The target is an Rrf2 family transcriptional regulator from the Cyanobacteriota/Melainabacteria group.

Target sequence: MKLSTKGRYGVTAMFDLATYGNGSPIGAAEISKRQGISLSYLEQLLSKLRQAGLVKTVRGPSGGYALAKQPKQISIGDIVRATDGPVALASCVSSKACCPKSGCCSTKELWQNLSAKVSKLLNQTKLADLCKPKGSKK

Starting nanobody (VHH): EVQLQESGGGLVQAGGSLRLSCAASGSISDDYIMGWYRQAPGKQREVVAVINSGGSTYYVDSVKGRFTISRDNAKNTVYLQMNSLKPEDTAVYYCNVRNVENFEYQEWGKGTLVTVSS

The predicted pose of the binder on its target:
């Protein structure tokens, strides 16, 4: 079981902005080179992050992308939802139409409960937490 | 508030080495990032290296393998060891400290000039 590349690269791009950017804008080409994400794919993710209010664009020769909120105000769940959508570990969790028979209720409850726990963990984790030393979580 | 004092800049020939120091005085939050940024004449300030309070380090690609950032938590001092210096490393080097949660809480040093002659 893997997180999608959209969610994972979305988190990576946001981490780069928080680590290198100190609030100043960074060009997408710089993030692309540093993180090994193709420029076109990264710009698609940044567009989704901008639409979600997590990044802002700054125009001009010193322009680029910056965080639109402070690192303490951005959860990992926000980033994943913006780039990959709600957490659903099985297709039947995200849509009632995914389960055409009522006989799948027991396994659906398992996947619903697991997806909720994963979502809770992601929503409780802030971007700032990734920038802190290992073992300093409180 | 935090005050930053940089030292160690100067003139050096290409291939040489310098060590920059930045001592922080005053109150520093529990979780912070310190780092070095540089600005060449006519260019924008760019990141060189950053280090968090637990010692995790991050570098811009152009300095990896040549520069080493380190810190002494007891002295609240960050260092930048610069080896194999190139003329393109010529810049004013600035120390920065910032809160990891809210970037509005940050301070900059006045800068120290590094000149690398060919």

The site joins a helix bearing target Phe15, Ala18, Thr19 and Tyr20 with the loop at target Asn22 and the stretches around target Lys72 and Lys132. Numbering is sequential along each chain, with no antibody scheme, and residues not marked as the target's belong to the nanobody. All structures and binding outcomes here are computed, and none has been measured. Each candidate is compared with the baseline, the best design so far.

## Candidate 1

Tyr58Ile with Val100Tyr is predicted to bind far worse. In the baseline, CDR2 Tyr58 lies against target Phe15, Thr19 and Tyr20, while CDR3 Val100 meets target Cys131 and Lys132. The candidate cannot be placed reliably, perhaps from losing one ring or crowding in another.

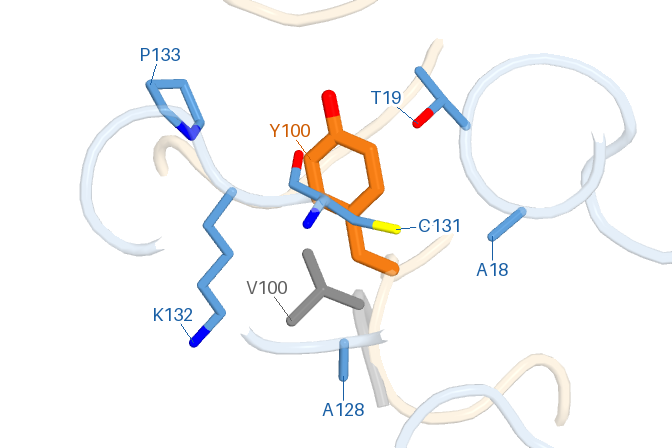
Val100Tyr, old side chain gray and new orange, with target residues including Cys131 and Lys132 in blue. Dashes in these pictures mark polar contacts in a single prediction; the text counts only contacts that most of the models share.

## Candidate 2

Ser53Leu, Tyr58Thr and Asn102Tyr are expected to hurt greatly. Before the change, Ser53 grazes target Pro133 and Asn102 rests on target Gln70; afterward, the binding geometry is uncertain. Threonine probably covers less of the helix than tyrosine, though any of these replacements could contribute.

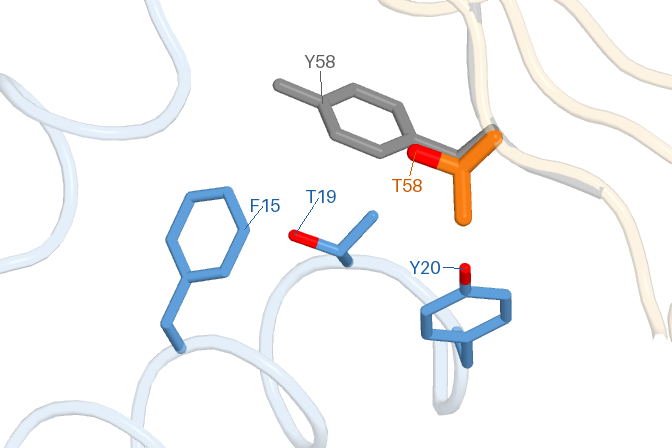
Tyr58Thr laid onto the baseline pose, beside target Phe15, Thr19 and Tyr20.

## Candidate 3

Val50Leu, Ser56Lys and Tyr105Asp are predicted to improve binding, and all enter the baseline. In CDR2, the longer Leu50 settles against target Thr19, which valine only brushes. Positions 56 and 105 have no stable target contact before or after.

Tyr37 and Arg98 gain hydrogen bonds to target Asn22, and Gln44 to target Ser62, while Gln106 loses its bond to the target Asn22 backbone. Better filling near the helix is plausible, but its effect is not isolated.

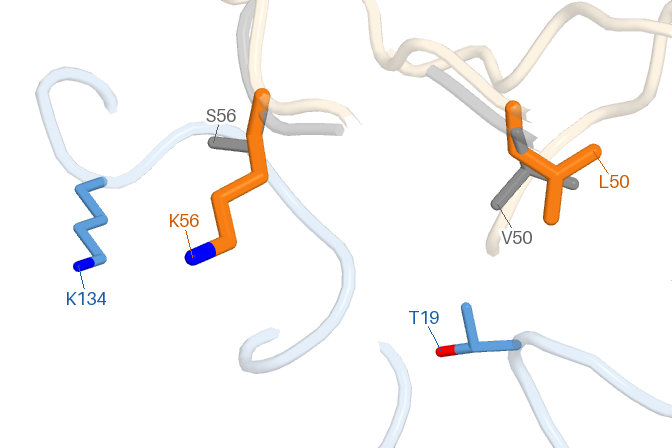
Val50Leu and Ser56Lys with target Thr19 and Lys134.

## Candidate 4

With Lys56Asp and Arg98Phe, the nanobody is predicted to bind worse. Asp56 only skims target Pro133. In CDR3, Phe98 still touches target Asn22 but cannot supply arginine's hydrogen bonds to that residue or to the backbone of target Ala18 and Thr19. That loss may outweigh a new bond from Asn96 to target Asn22.

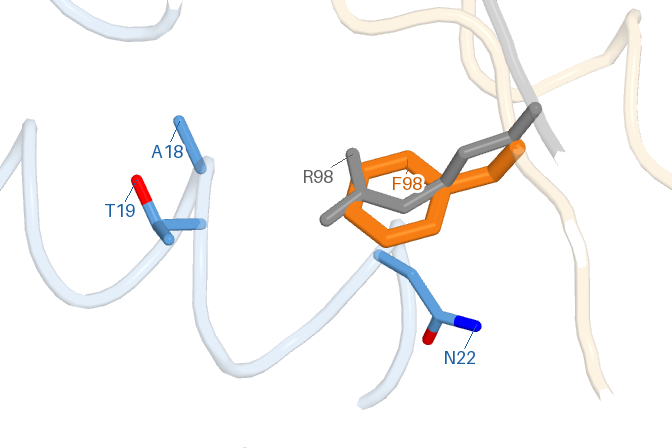
Arg98Phe with target Ala18, Thr19 and Asn22.

## Candidate 5

Tyr58Trp and Glu104Arg are expected to hurt. Tryptophan keeps tyrosine's partners on the helix, and position 104 stays at the edge of target Gln70. Leu50 loses its contact with target Thr19, so the larger ring may disturb nearby packing, but the contacts give no clear explanation.

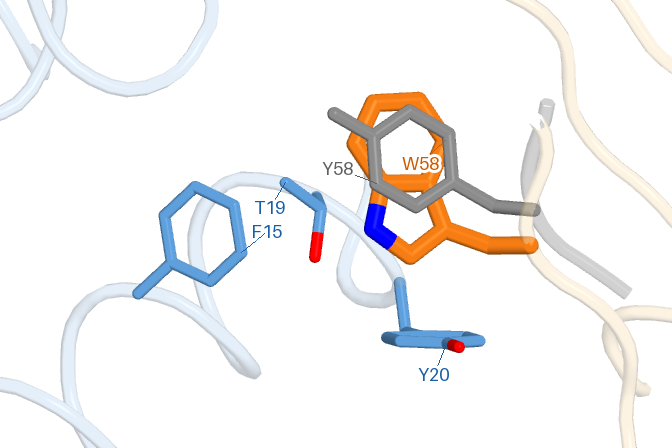
Tyr58Trp with target Phe15, Thr19 and Tyr20.

## Candidate 6

Predicted binding is far worse with Leu50Val and Gln106Asn. Both shorten a contacting side chain: Leu50 reaches target Thr19, and Gln106 hydrogen-bonds to target Asn22. Lost reach is a possible cause, with no dependable model to confirm it.

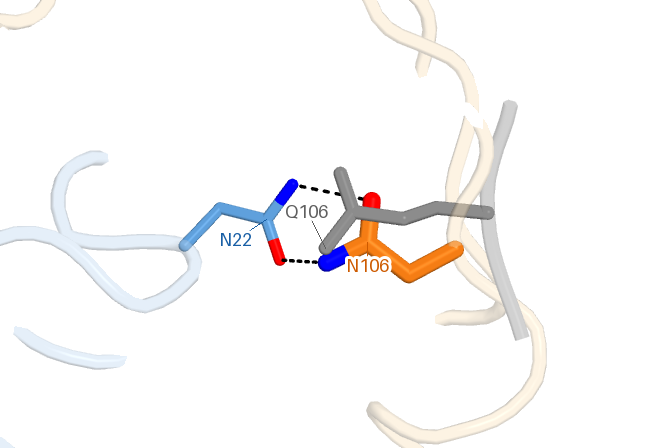
Gln106Asn beside target Asn22.

## Candidate 7

Ser53Pro with Glu104Gly is expected to hurt severely. The original residues only graze target Pro133 and Gln70, respectively, so contacts do not explain why no clear pose emerges. Proline restricts a backbone and glycine loosens it, which could alter CDR2 and CDR3.

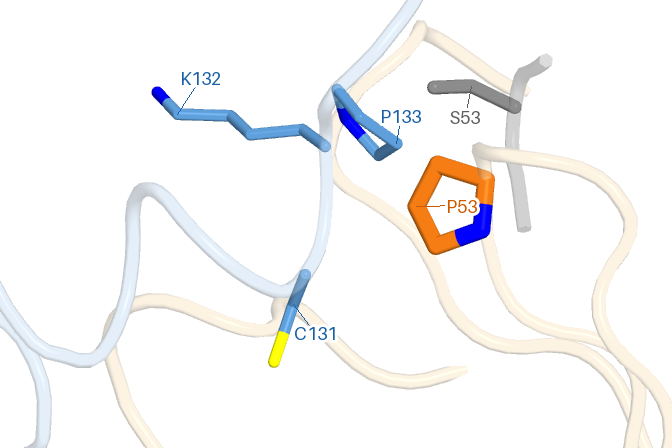
Ser53Pro with target Cys131, Lys132 and Pro133.

## Candidate 8

Tyr58Met plus Asn102Leu is predicted to bind worse. Methionine retains target Thr19 but gives up target Phe15 and Tyr20. Leu102 touches target Lys72 as well as Gln70, and Glu104 gains a hydrogen bond to the latter. These gains may be too small to offset the lost aromatic packing.

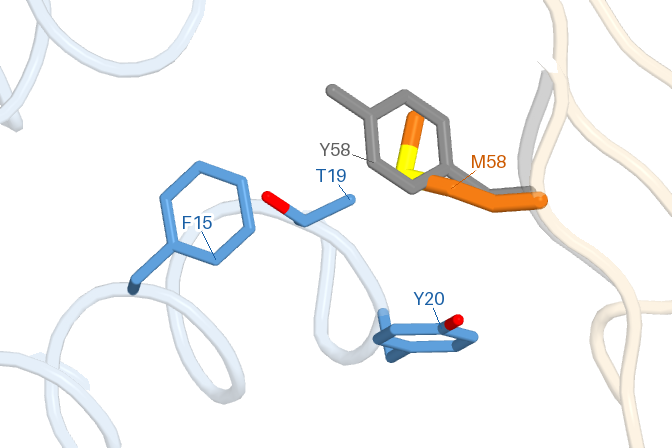
Tyr58Met with target Phe15, Thr19 and Tyr20.

## Candidate 9

Ile33Arg, Arg98Tyr and Glu101Trp are expected to weaken binding greatly. Baseline Ile33 scarcely meets target Thr19, but Glu101 lies against target Lys72, Ala128 and Lys132, bonding backbone to backbone with the first and forming a salt bridge with the last. Removing its charge along with the Arg98 hydrogen bonds may explain the lack of a reliable complex.

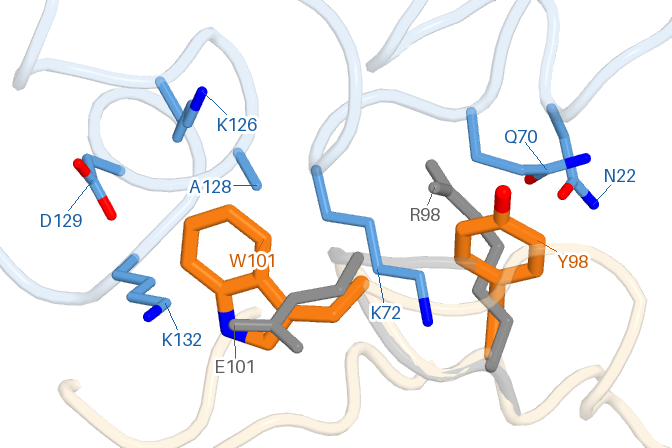
Glu101Trp and Arg98Tyr laid onto the baseline pose, near target Asn22, Lys72 and Lys132.

## Candidate 10

Ser53Thr and Asn102Gln are expected to help, and both are carried forward. Thr53, like serine, only brushes target Pro133. Gln102 keeps the contact with target Gln70 and adds a hydrogen bond to target Lys72, plausibly through its extra methylene.

Elsewhere, Asp30 now meets target Pro133 and Ser136, while Arg98 loses its bonds to target Ala18 and Asn22. The gain cannot be assigned to one contact.

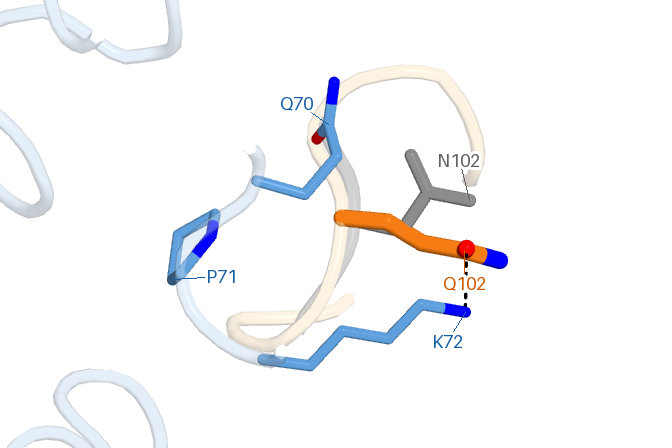
Asn102Gln with target Gln70, Pro71 and Lys72.

## Candidate 11

Arg98Phe with Phe103Gln is predicted to bind far worse. In the baseline, Arg98 bonds to the target Thr19 backbone, and CDR3 Phe103 nestles among target Ala18, Asn22, Gly23, Leu67 and Pro71. The candidate has no trustworthy placement, possibly because it gives up both a hydrogen-bond donor and a well-seated ring.

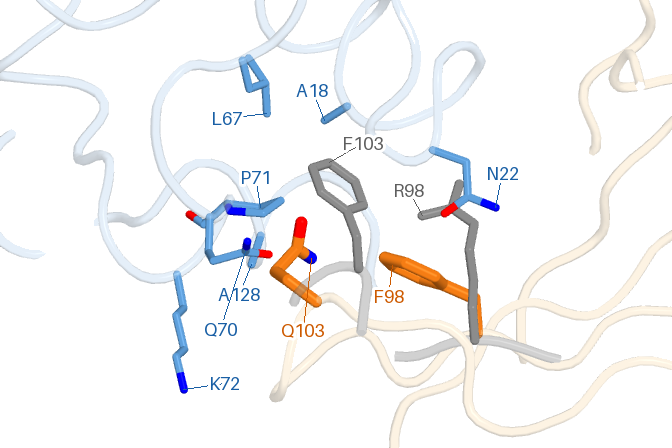
Phe103Gln and Arg98Phe laid onto the baseline pose, near target Ala18, Asn22, Leu67 and Pro71.

## Candidate 12

A large loss in binding is predicted for Asp30Gly, Leu50Ile and Glu101Asp. The new contacts cannot be read with confidence. Glycine removes the side chain lying on target Pro133 and Ser136, and isoleucine shifts the branching beside target Thr19. Aspartate keeps the charge but may fall short of target Lys132.

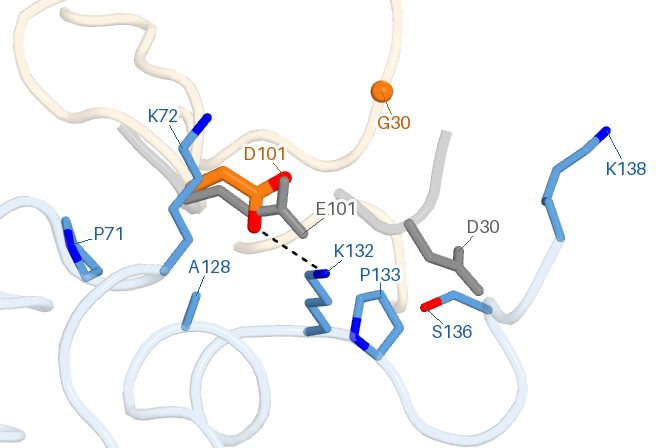
Glu101Asp and Asp30Gly with target Lys72, Lys132, Pro133 and Ser136.

## Candidate 13

Thr53Ser and Glu101Phe are expected to hurt greatly, and no convincing complex forms in the model. Position 53 hardly engages target Pro133, and earlier baselines tolerate serine there. The likelier cause is an uncharged ring replacing the acid between target Lys72 and Lys132, though it is not tested alone.

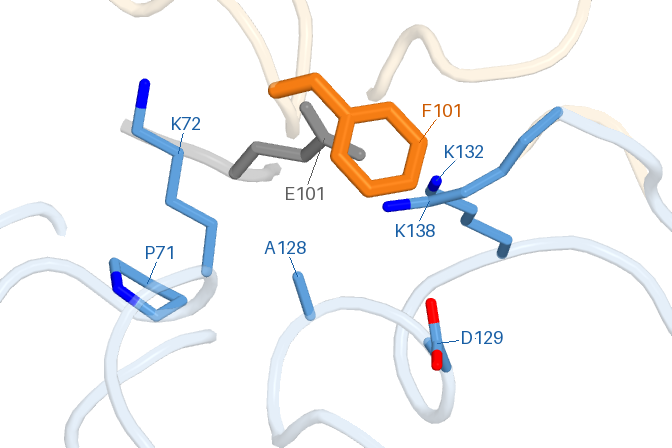
Glu101Phe laid onto the baseline pose, near target Lys72, Ala128 and Lys132.

## Candidate 14

With Asp31Gln, Ile33Met and Gln102Glu, the nanobody is predicted to bind better and becomes the baseline. In CDR1, position 31 gives up its salt bridge to target Lys132, and Met33 just reaches target Cys131.

Glu102 stays against target Gln70 and turns the hydrogen bond with target Lys72 into a salt bridge. Arg98 also regains its bonds to target Ala18 and Asn22. Adding charge at the same side-chain length may help, though the three replacements share the result.

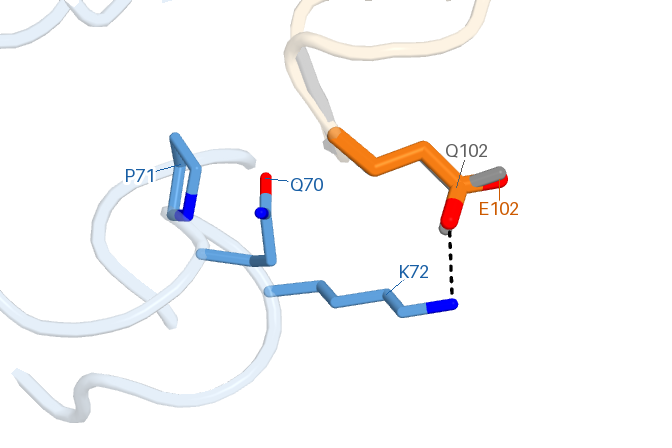
Gln102Glu with target Gln70, Pro71 and Lys72.

## Candidate 15

Asp30Val and Phe103Gln are expected to hurt. Position 30 shifts from target Pro133 to Ser136. Gln103 keeps the backbone hydrogen bond to target Gln70 and contact with target Pro71, but loses target Asn22, Gly23 and Leu67. A flexible amide probably fills this hollow less well than a ring.

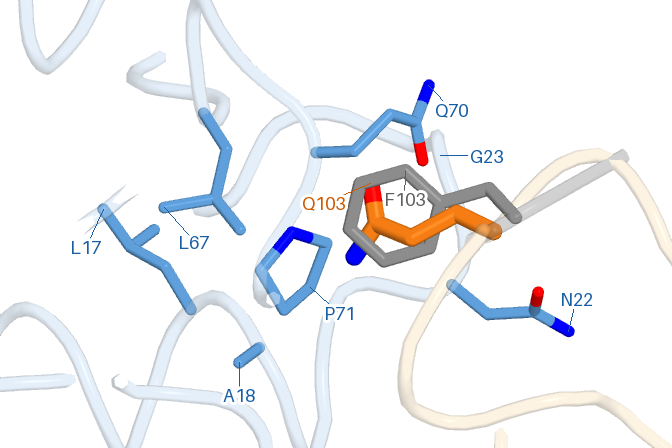
Phe103Gln with target Asn22, Gly23, Leu67 and Pro71.

## Candidate 16

Arg98Ile with Glu102Tyr is predicted to bind far worse, and its pose is unresolved. Isoleucine cannot reproduce arginine's side-chain bonds to target Ala18, Thr19 and Asn22, nor can tyrosine form the salt bridge to target Lys72. Either loss could matter.

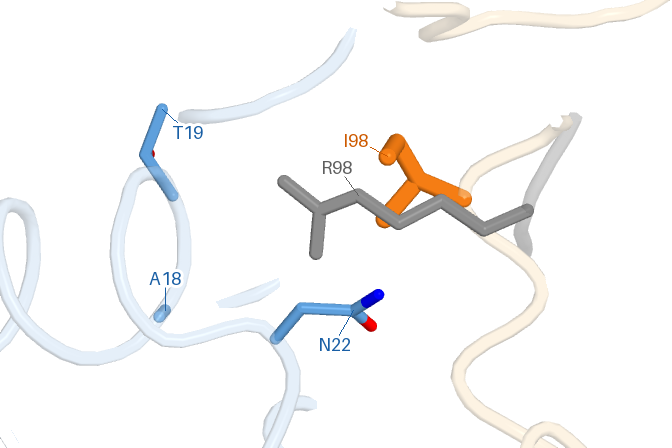
Arg98Ile laid onto the baseline pose, beside target Ala18, Thr19 and Asn22.

## Candidate 17

Tyr58Trp and Arg98Gln lower predicted binding. Trp58 retains target Phe15 and Tyr20 but loses target Thr19. Gln98 still hydrogen-bonds to target Asn22, yet no longer to the backbone of target Ala18 and Thr19, suggesting that polarity alone does not replace arginine's reach.

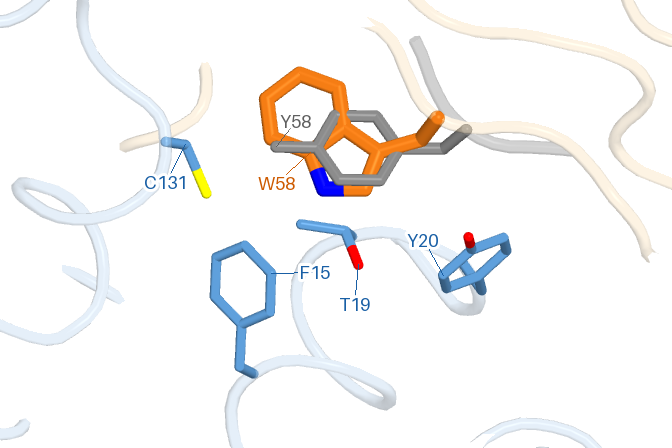
Tyr58Trp with target Phe15, Thr19, Tyr20 and Cys131.

## The resulting design

Candidate 14 is the best overall and is predicted to bind far better than the start, with a confidently modelled interface. It carries Asp31Gln, Ile33Met, Val50Leu, Ser53Thr, Ser56Lys, Asn102Glu and Tyr105Asp.

Final sequence: EVQLQESGGGLVQAGGSLRLSCAASGSISDQYMMGWYRQAPGKQREVVALINTGGKTYYVDSVKGRFTISRDNAKNTVYLQMNSLKPEDTAVYYCNVRNVEEFEDQEWGKGTLVTVSS

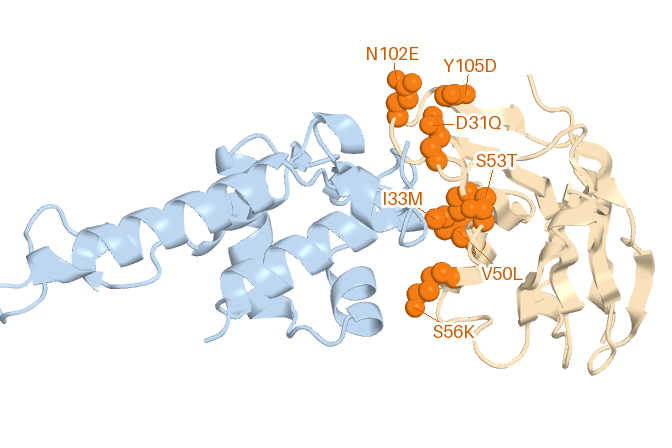
The final complex, target pale blue and nanobody pale orange, with side chains that differ from the start as orange spheres.

## What the target wants

The predictions favor an interface carried largely by CDR3. Position 98 suits arginine, a long donor that reaches the target helix backbone and Asn22. Positions 101 and 102 suit glutamates, paired with target Lys132 and Lys72, respectively, and position 103 suits a phenylalanine ring against target Leu67 and Pro71. In CDR2, Tyr58 and Leu50 cover the helix, while Tyr37 and Gln106 add hydrogen bonds to target Asn22.

Because the replacements come in groups, these preferences are inferences. The predictions argue against removing or enlarging the Tyr58 ring, replacing Arg98, making position 103 polar, shortening Glu101 or Gln106, and putting hydrophobic side chains at 101 or 102. Proline and glycine at the loop positions tried also accompany large predicted losses, even where direct contact is slight.